The binder covers a mostly helical surface on the TetR-like C-terminal domain-containing protein from Actinomycetota. Alanines, larger aliphatic side chains and tyrosines make up much of this surface, with arginines among them and an aspartate-rich loop alongside.

Target sequence: RAGGDALRAVAAAYRDYARRHPGRYPAAQRSPDADDPDHVAASDRAVGAIYAILRGYGLDGDDAVDATRTLRSALHGFLALESAGGFGLPRDVDRSYDRLVAGLDVAFRSWPREG

Starting minibinder, 94 residues: LRELLAELDREYDEADALFRRYERRALAEDPDDPEVRAVIRRARAALASAQIFLEFFGSERAVAAALGEEEGEETVRGFSRDLRELRRLLRARR

This is the structural model for those sequences.
């Protein structure tokens, strides 16, 4: 499905970005204020591209807002925990990331619609 | 599209470096100046927006899959224009 393919591509890009730019401050330092009107307004064009992915799942309006927050939180949280050394168990972290993305795909396919 | 994304990535680093120098200097001289605060807020917004885009769409595959090639290129060029404008703004205040 178009949404699923785009989601996987974006998730891969997100992880590649973290590896390419370990010295940049992560967007997390700017994202925890997601409800700050200035940060939300500044993000609208970038988040608009994420909305294109969510439209592939049939999500728009308030549903797209919440799904975007879910996507950003999940990917950010995973990489933040990984960067802090939080995954000590003997399990392939790349595989865990793939499962996170697969879980998001399922969640967005069955996302409750508000109406 | 790959070339445009690489350029945007470099333009981000250049704008961020200019902003960090401006921010450090301006806050040391007059942290309560309303113009200083407005420039910082505008710079942070433009940089945050571009960074979020580069995080999710810093690959040709991600841009093409989400937006398609033409809309993707237009979007990338829009961020490049925003960062060029920010650099012009910051240079005028140095």
């Amino acid at each position: 499905r178009a949404g699923g393919d785009a989601l996987r591509a974006v998730a891969a890009a997100y992880r590649d970005y973290a590896r390419r730019h370990p010295g940049r401050y992560p967007a997390a330092q700017r994202s925890p204020d997601a409800d700050d009107p200035d940060h939300v307004a500044a993000s609208d064009r970038a988040v608009g591209a994420i909305y294109a992915i969510l439209r592939g799942y049939g999500l728009d309006g308030d549903d797209a807002v919440d799904a975007t927050r879910t996507l950003r939180s999940a990917l950010h949280g995973f990489l933040a925990l990984e960067s802090a050394g939080g995954f000590g168990l003997p399990r392939d972290v790349d595989r865990s990331y793939d499962r996170l993305v697969a879980g998001l795909d399922v969640a967005f396919r069955s996302w409750p619609r508000e109406g | 599209l790959r070339e445009l994304l690489a350029e945007l990535d470099r333009e981000y680093d250049e704008a961020d470096a200019l902003f960090r120098r401006y921010e450090r200097r301006a806050l040391a001289e007059d942290p309560d100046d309303p113009e200083v605060r407005a420039v910082i807020r505008r710079a942070r917004a433009a940089l945050a927006s571009a960074q979020i885009f580069l995080e999710f769409f810093g690959s040709e595959r991600a841009v093409a899959a989400a937006l398609g090639e033409e809309e993707g290129e237009e979007t990338v060029r829009g961020f490049s224009r925003d960062l060029r404008e920010l650099r012009r703004l910051l240079r005028a205040r140095r």

All structures here are computed, and every gain, loss or retention of binding is likewise a computational judgment rather than a measurement. Target residues are always labelled as such; all others belong to the binder. Each variant is made from the current lead, initially the starting design.

Status of A66I with T75Q: predicted affinity diminished versus the current lead. On helix 3, A66 rests against target I53. Isoleucine also reaches target A6, V10 and A52, but F57 loses its contact with target V10, so the added bulk may crowd a neighbour. Position 75, on helix 4, has no stable contact in either form.

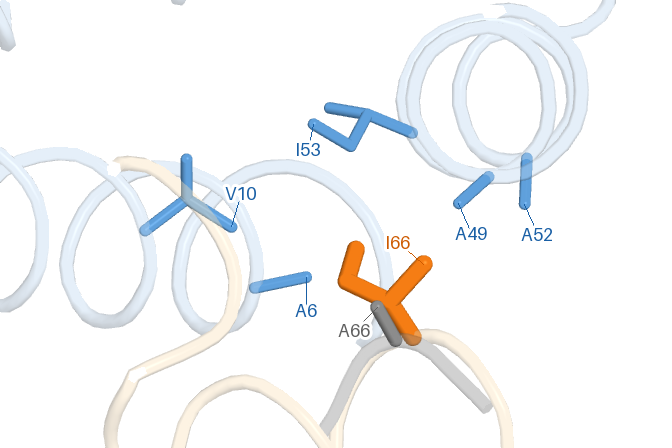
A66I near target A6, V10, A52 and I53, with the old side chain gray, the new one orange and target residues blue. In every panel, a dashed line is a polar contact in that particular model; a bond that most other predictions lack is treated as absent in the text.

E55K, F56E and F57H, when placed in the current lead, shift predicted binding unfavorably. On helix 2, K55 keeps the backbone hydrogen bond to target Y14. E56 forms a salt bridge with target R72 but gives up target V10, I50, L71 and L75, while H57 loses target I53. A charge pair probably cannot repay so much lost hydrophobic packing.

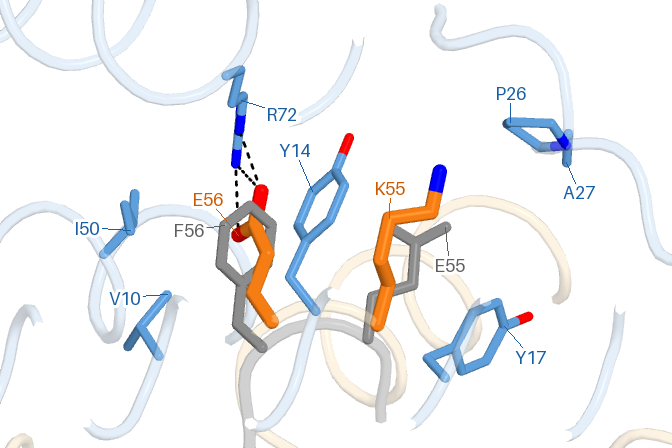
F56E and E55K with target V10, Y14, Y17, I50 and R72.

Introduced alone, F56Y gives a predicted affinity that is conserved, and the lead stays as it is. Tyrosine still lies against target V10, Y14, I50 and R72, though no longer target L71 or L75. Keeping an aromatic ring appears to preserve the packing that matters.

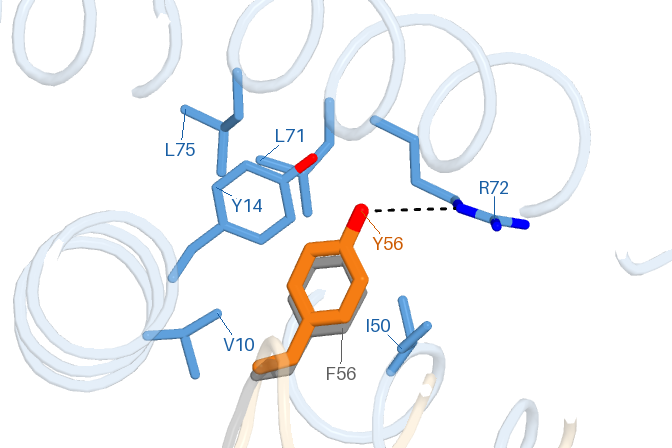
F56Y among target V10, Y14, I50, L71, R72 and L75.

Applied together, Y12I, R41H and G78D disfavor binding in the model. On helix 1, I12 still touches target R24 but cannot make tyrosine's hydrogen bond to target R30. On helix 2, H41 trades a salt bridge with target D38 for contact with target D33, and D78 on helix 4 only grazes target R45. Lost polar interactions, including the D16 bridge to target R30, may explain the decline.

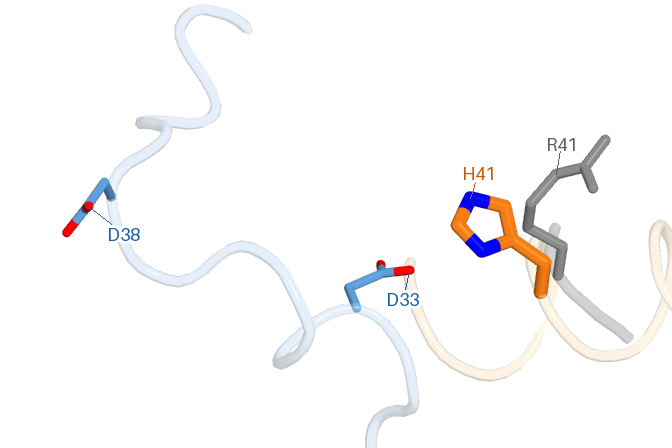
R41H beside target D33 and D38.

Under F57L, computed affinity holds steady, and the edit is not kept. Phenylalanine spans target V10, A49, I50 and I53, whereas leucine retains only target A49. The contacts do not explain why this costs so little.

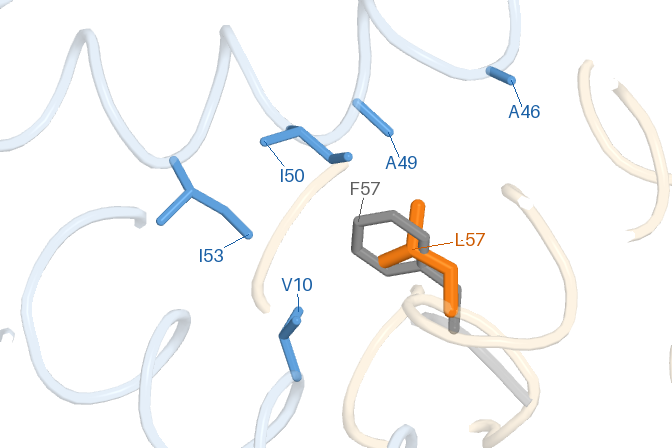
F57L with target V10, A49, I50 and I53.

Predicted affinity for A45G, A46L and E55Q: an improvement over the current lead. All three sit on helix 2. L46 reaches H39 in the target's loop, where alanine had no lasting contact, and G45 brushes the same histidine. Q55 sheds a charge while keeping its contacts with target Y14 and Y17, and S49 gains a hydrogen bond to the backbone of target S43. The helix may fit better near the loop, though no single edit can be credited. All three carry forward.

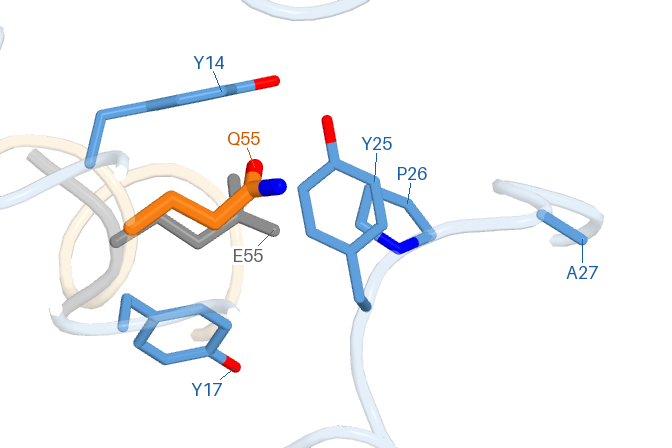
E55Q near target Y14, Y17 and A27.

Status of G45A with G78A: predicted affinity retained, with neither edit adopted. The new methyl groups turn glancing contacts into packing, A45 against target H39 and A78 against target R45. L46 meanwhile loses target H39, so gains and losses may cancel.

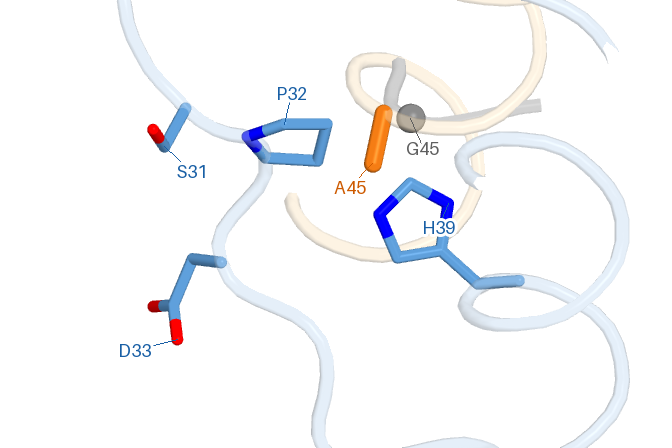
G45A beside target P32, D33 and H39.

L54A and A62E, placed in the current lead, shift modelled binding sharply for the worse. A54 on helix 2 still touches target Y17. On helix 3, A62 lies against target A9 and V10, whereas glutamate meets target A9 and A13, and R61 loses target A9. A long, charged side chain probably suits this nonpolar patch poorly, although trimming L54 may contribute.

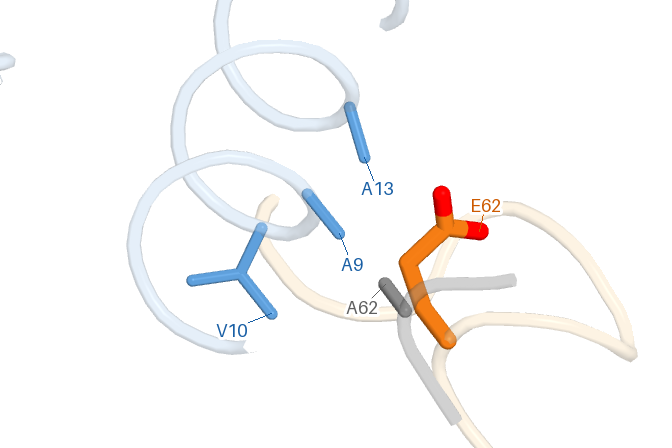
A62E facing target A9, V10 and A13.

Introduced into the binder, R20M and A62N give a predicted affinity that is compromised. Position 20, on helix 1, has no persistent contact before or after. N62 keeps target A9 and V10 and adds a hydrogen bond to the backbone of target A9. That bond may not cover the cost of fitting an amide where a methyl sat. Elsewhere, D9 loses its hydrogen bond to target H21.

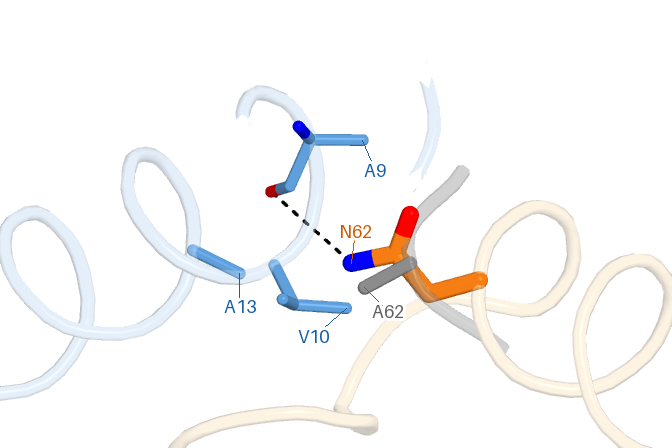
A62N with target A9, V10 and A13.

Applied to the current lead, D9N and I52L are predicted to favor binding. On helix 1, N9 replaces the salt bridge to target R24 with a hydrogen bond and stays bonded to target H21. On helix 2, I52 only skims target A46, I50 and R72, while leucine packs against them. Moving the branch point away from the backbone plausibly improves the fit, but the two effects are not separated. Both edits carry forward.

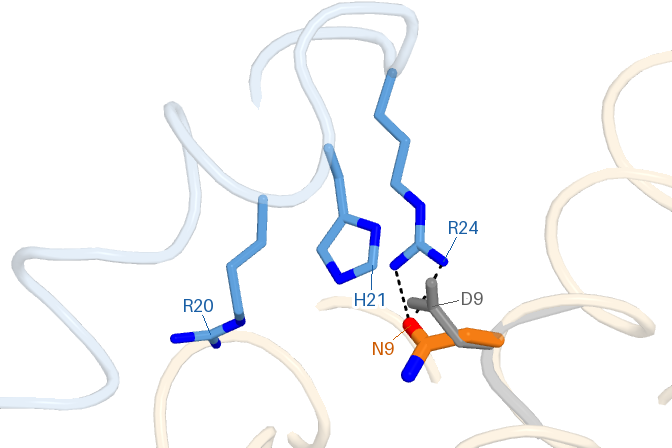
D9N near target R20, H21 and R24.

Under N9A, S49E and A62V, expected affinity goes down steeply. Alanine at position 9 gives up the hydrogen bonds to target H21 and R24. E49 bonds to target H39 instead of the backbone of target S43. V62 keeps its partners, yet F57 loses target V10 and R61 loses target A9, which suggests crowding on top of the polar losses.

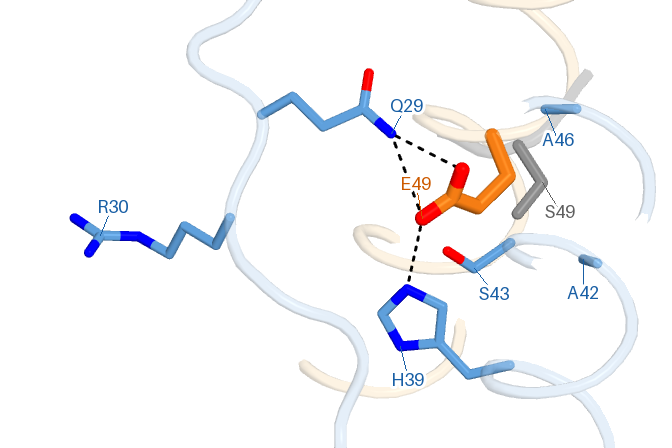
S49E among target H39, A42 and S43.

Predicted affinity for Y12W, R42S and Q51Y: a decline from the current lead. W12 stays against target R24, while S42 on helix 2 loses a salt bridge with target D38. Y51 contacts target Y17, R24 and P26 but lacks glutamine's hydrogen bonds to target Y17 and the backbone of target Y25. Ring packing seems a poor substitute for these polar links.

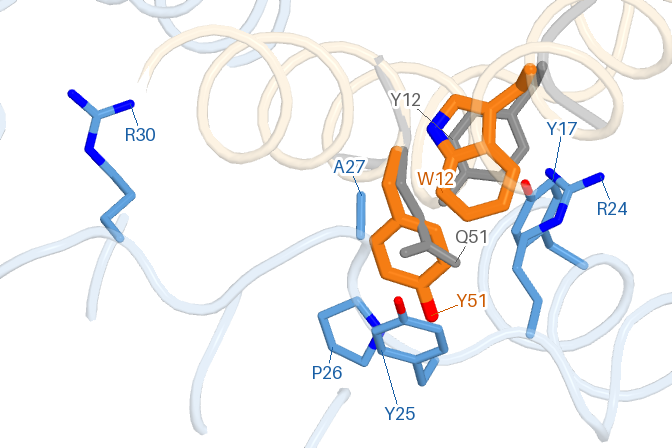
Q51Y and Y12W with target Y17, R24, Y25 and P26.

Status of D16E with A66M: computed affinity greatly diminished. E16 on helix 1 merely brushes target R24, where aspartate had no regular partner. M66 presses on target A6, V10, A52 and I53, while F57 loses target V10 and A62 loses target A9. As with isoleucine, a larger residue at position 66 seems to gain contacts at its neighbours' expense.

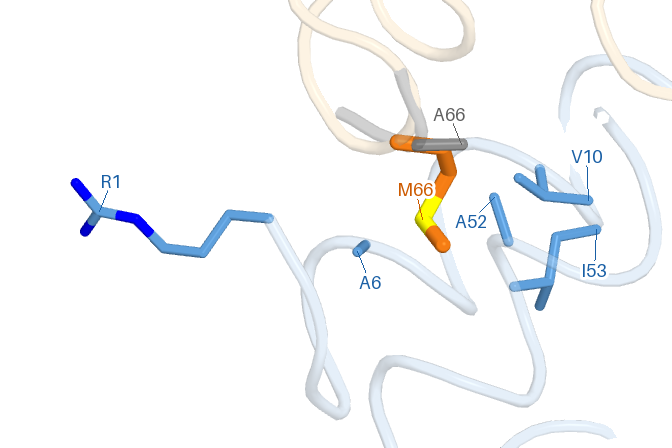
A66M against target A6, V10, A52 and I53.

A26L, G45S and L54F, when placed in the current lead, shift predicted binding very unfavorably. Position 26 on helix 1 stays off the interface. S45 sits more firmly on target H39, and F54 on target Y17, while N9 loses its hold on target H21. These modest contact changes do not account for so large a drop.

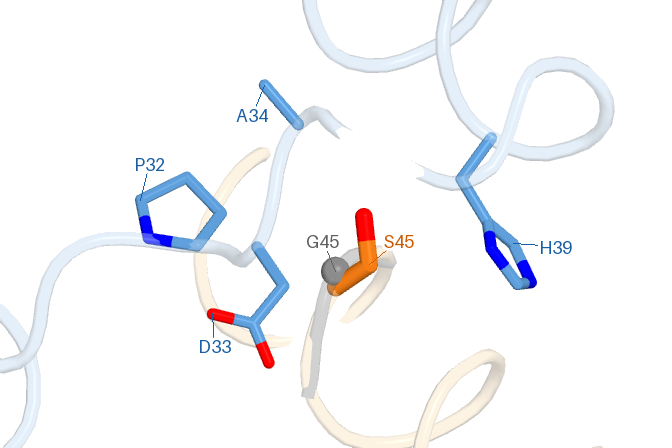
G45S near target P32, D33, A34 and H39.

With R20L and D82A introduced, modelled affinity is compromised. In this lead R20 lies against target Y25, and D82 on helix 4 forms a salt bridge with target R45. Neither replacement keeps a stable contact, so either loss could be responsible.

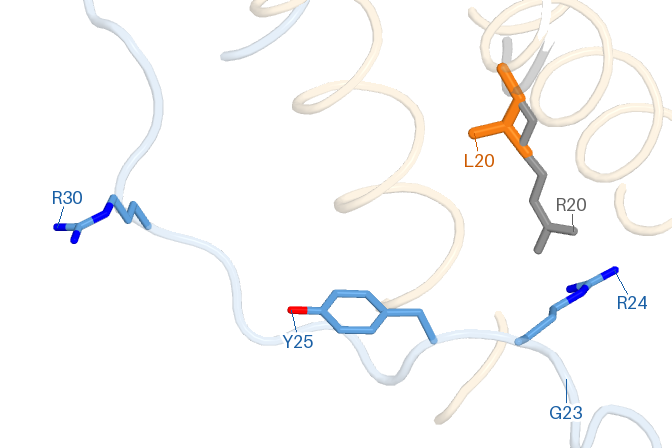
R20L with target R24, Y25 and R30.

Applied to the current lead, D13Q and F57W strongly disfavor predicted binding. The variant cannot be placed reliably on the target, so its contacts are unknown. Glutamine removes the charge that paired D13, on helix 1, with target R24, and tryptophan may be too large for the space among target V10, A49, I50 and I53.

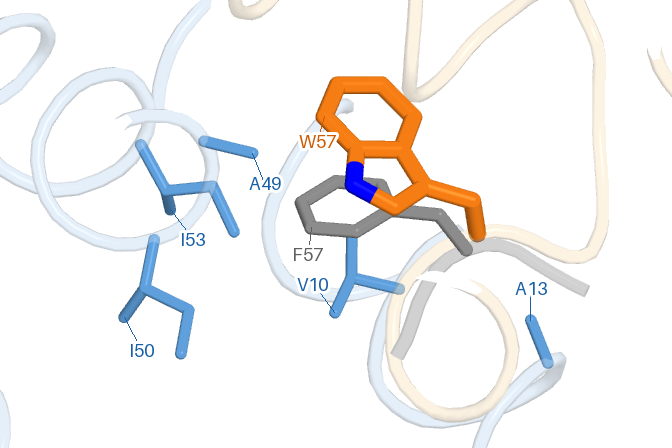
F57W with target V10, A49, I50 and I53.

Under R20M, S49I and A62M, computed affinity goes far down. Here too the model finds no trustworthy bound arrangement. Isoleucine lacks a hydroxyl for the bond to the backbone of target S43, and methionine may overfill the space by target A9 and V10, but both explanations are conjecture.

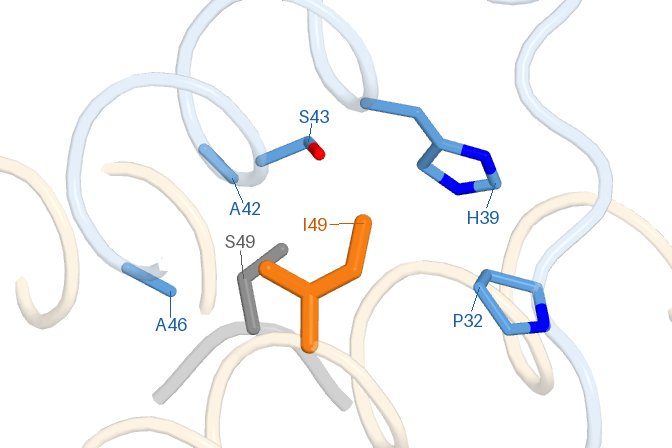
S49I with target H39, A42, S43 and A46.

Predicted affinity for Y12W, Q55H and F79Q: a large decline from the current lead. W12 remains on target R24, and H55 keeps target Y14 and Y17 while hydrogen bonding to the former's backbone. On helix 4, Q79 exchanges packing against target R45 and A46 for a bond to the backbone of target A42. Losing that ring is a plausible cause, as is the broken bond between Q51 and target Y17.

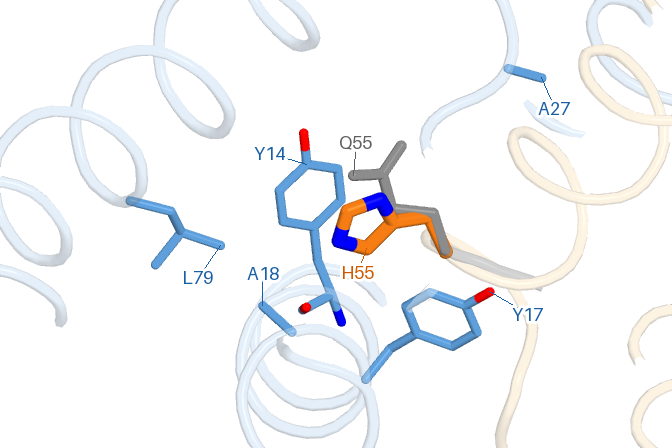
Q55H beside target Y14, Y17 and A27.

Status of Q51N: predicted affinity improved over the current lead. The shorter amide keeps the hydrogen bond to target Y17, moves its other bond from the backbone of target Y25 to that of target R24, and rests on target A28 instead of target A27. L54 gains contact with target Y17, and Q55 with target A28. Dropping a methylene may let helix 2 settle more snugly while preserving the hydrogen bonding that tyrosine lost. The edit is kept.

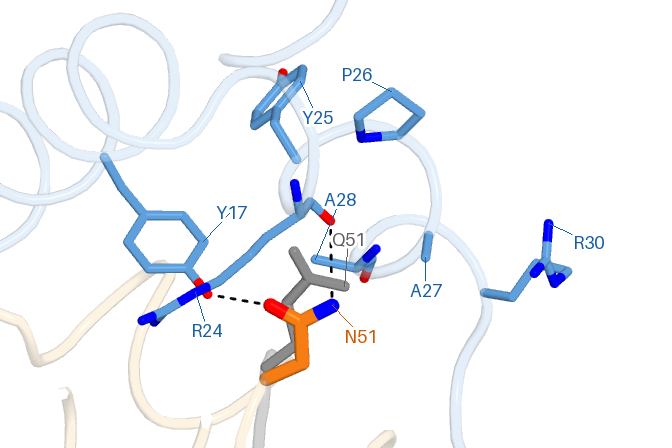
Q51N among target Y17, R24, Y25, A27 and A28.

The best design overall carries D9N, A45G, A46L, Q51N, I52L and E55Q. It is predicted to bind far better than the start, and its interface is modelled with confidence.

Final sequence: LRELLAELNREYDEADALFRRYERRALAEDPDDPEVRAVIRRARGLLASANLFLQFFGSERAVAAALGEEEGEETVRGFSRDLRELRRLLRARR

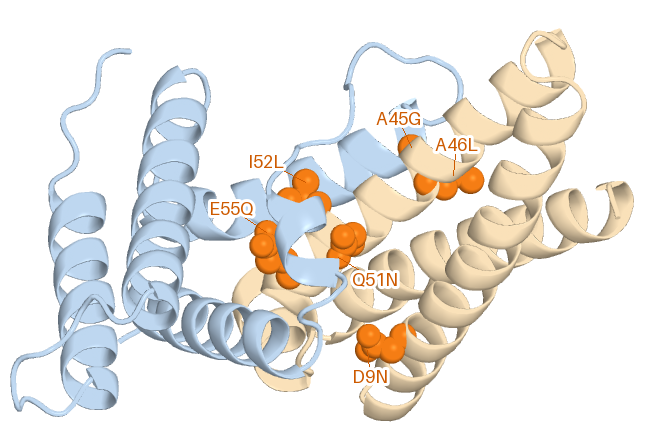
The whole final complex, with the target pale blue, the binder pale orange and side chains that differ from the start as orange spheres.

The predictions favor a hydrophobic centre on helix 2, where L52, F56 and F57 together cover target V10, Y14, A46, A49, I50 and I53. Position 56 accepts phenylalanine or tyrosine, and position 57 phenylalanine or leucine. Beside this centre, a short amide at position 51 bonds to target Y17 and the target backbone, the only gain traced to a single edit. The favored rim has N9 and D13 on target R24, L46 on target H39, S49 on the backbone of target S43, Q55 on target Y14 and Y17, and F79 and D82 on target R45.

On helix 3, the predictions favor alanine at positions 62 and 66: every variant enlarging either fares worse, although each carries other edits too. With the same caveat, they argue against charge at position 56, tryptophan at 57, bulkier residues at 49 and 51, and removing the rim's salt bridges or the ring at 79. Extra contacts alone are a poor guide on this surface, where a larger side chain can cost its neighbours their packing.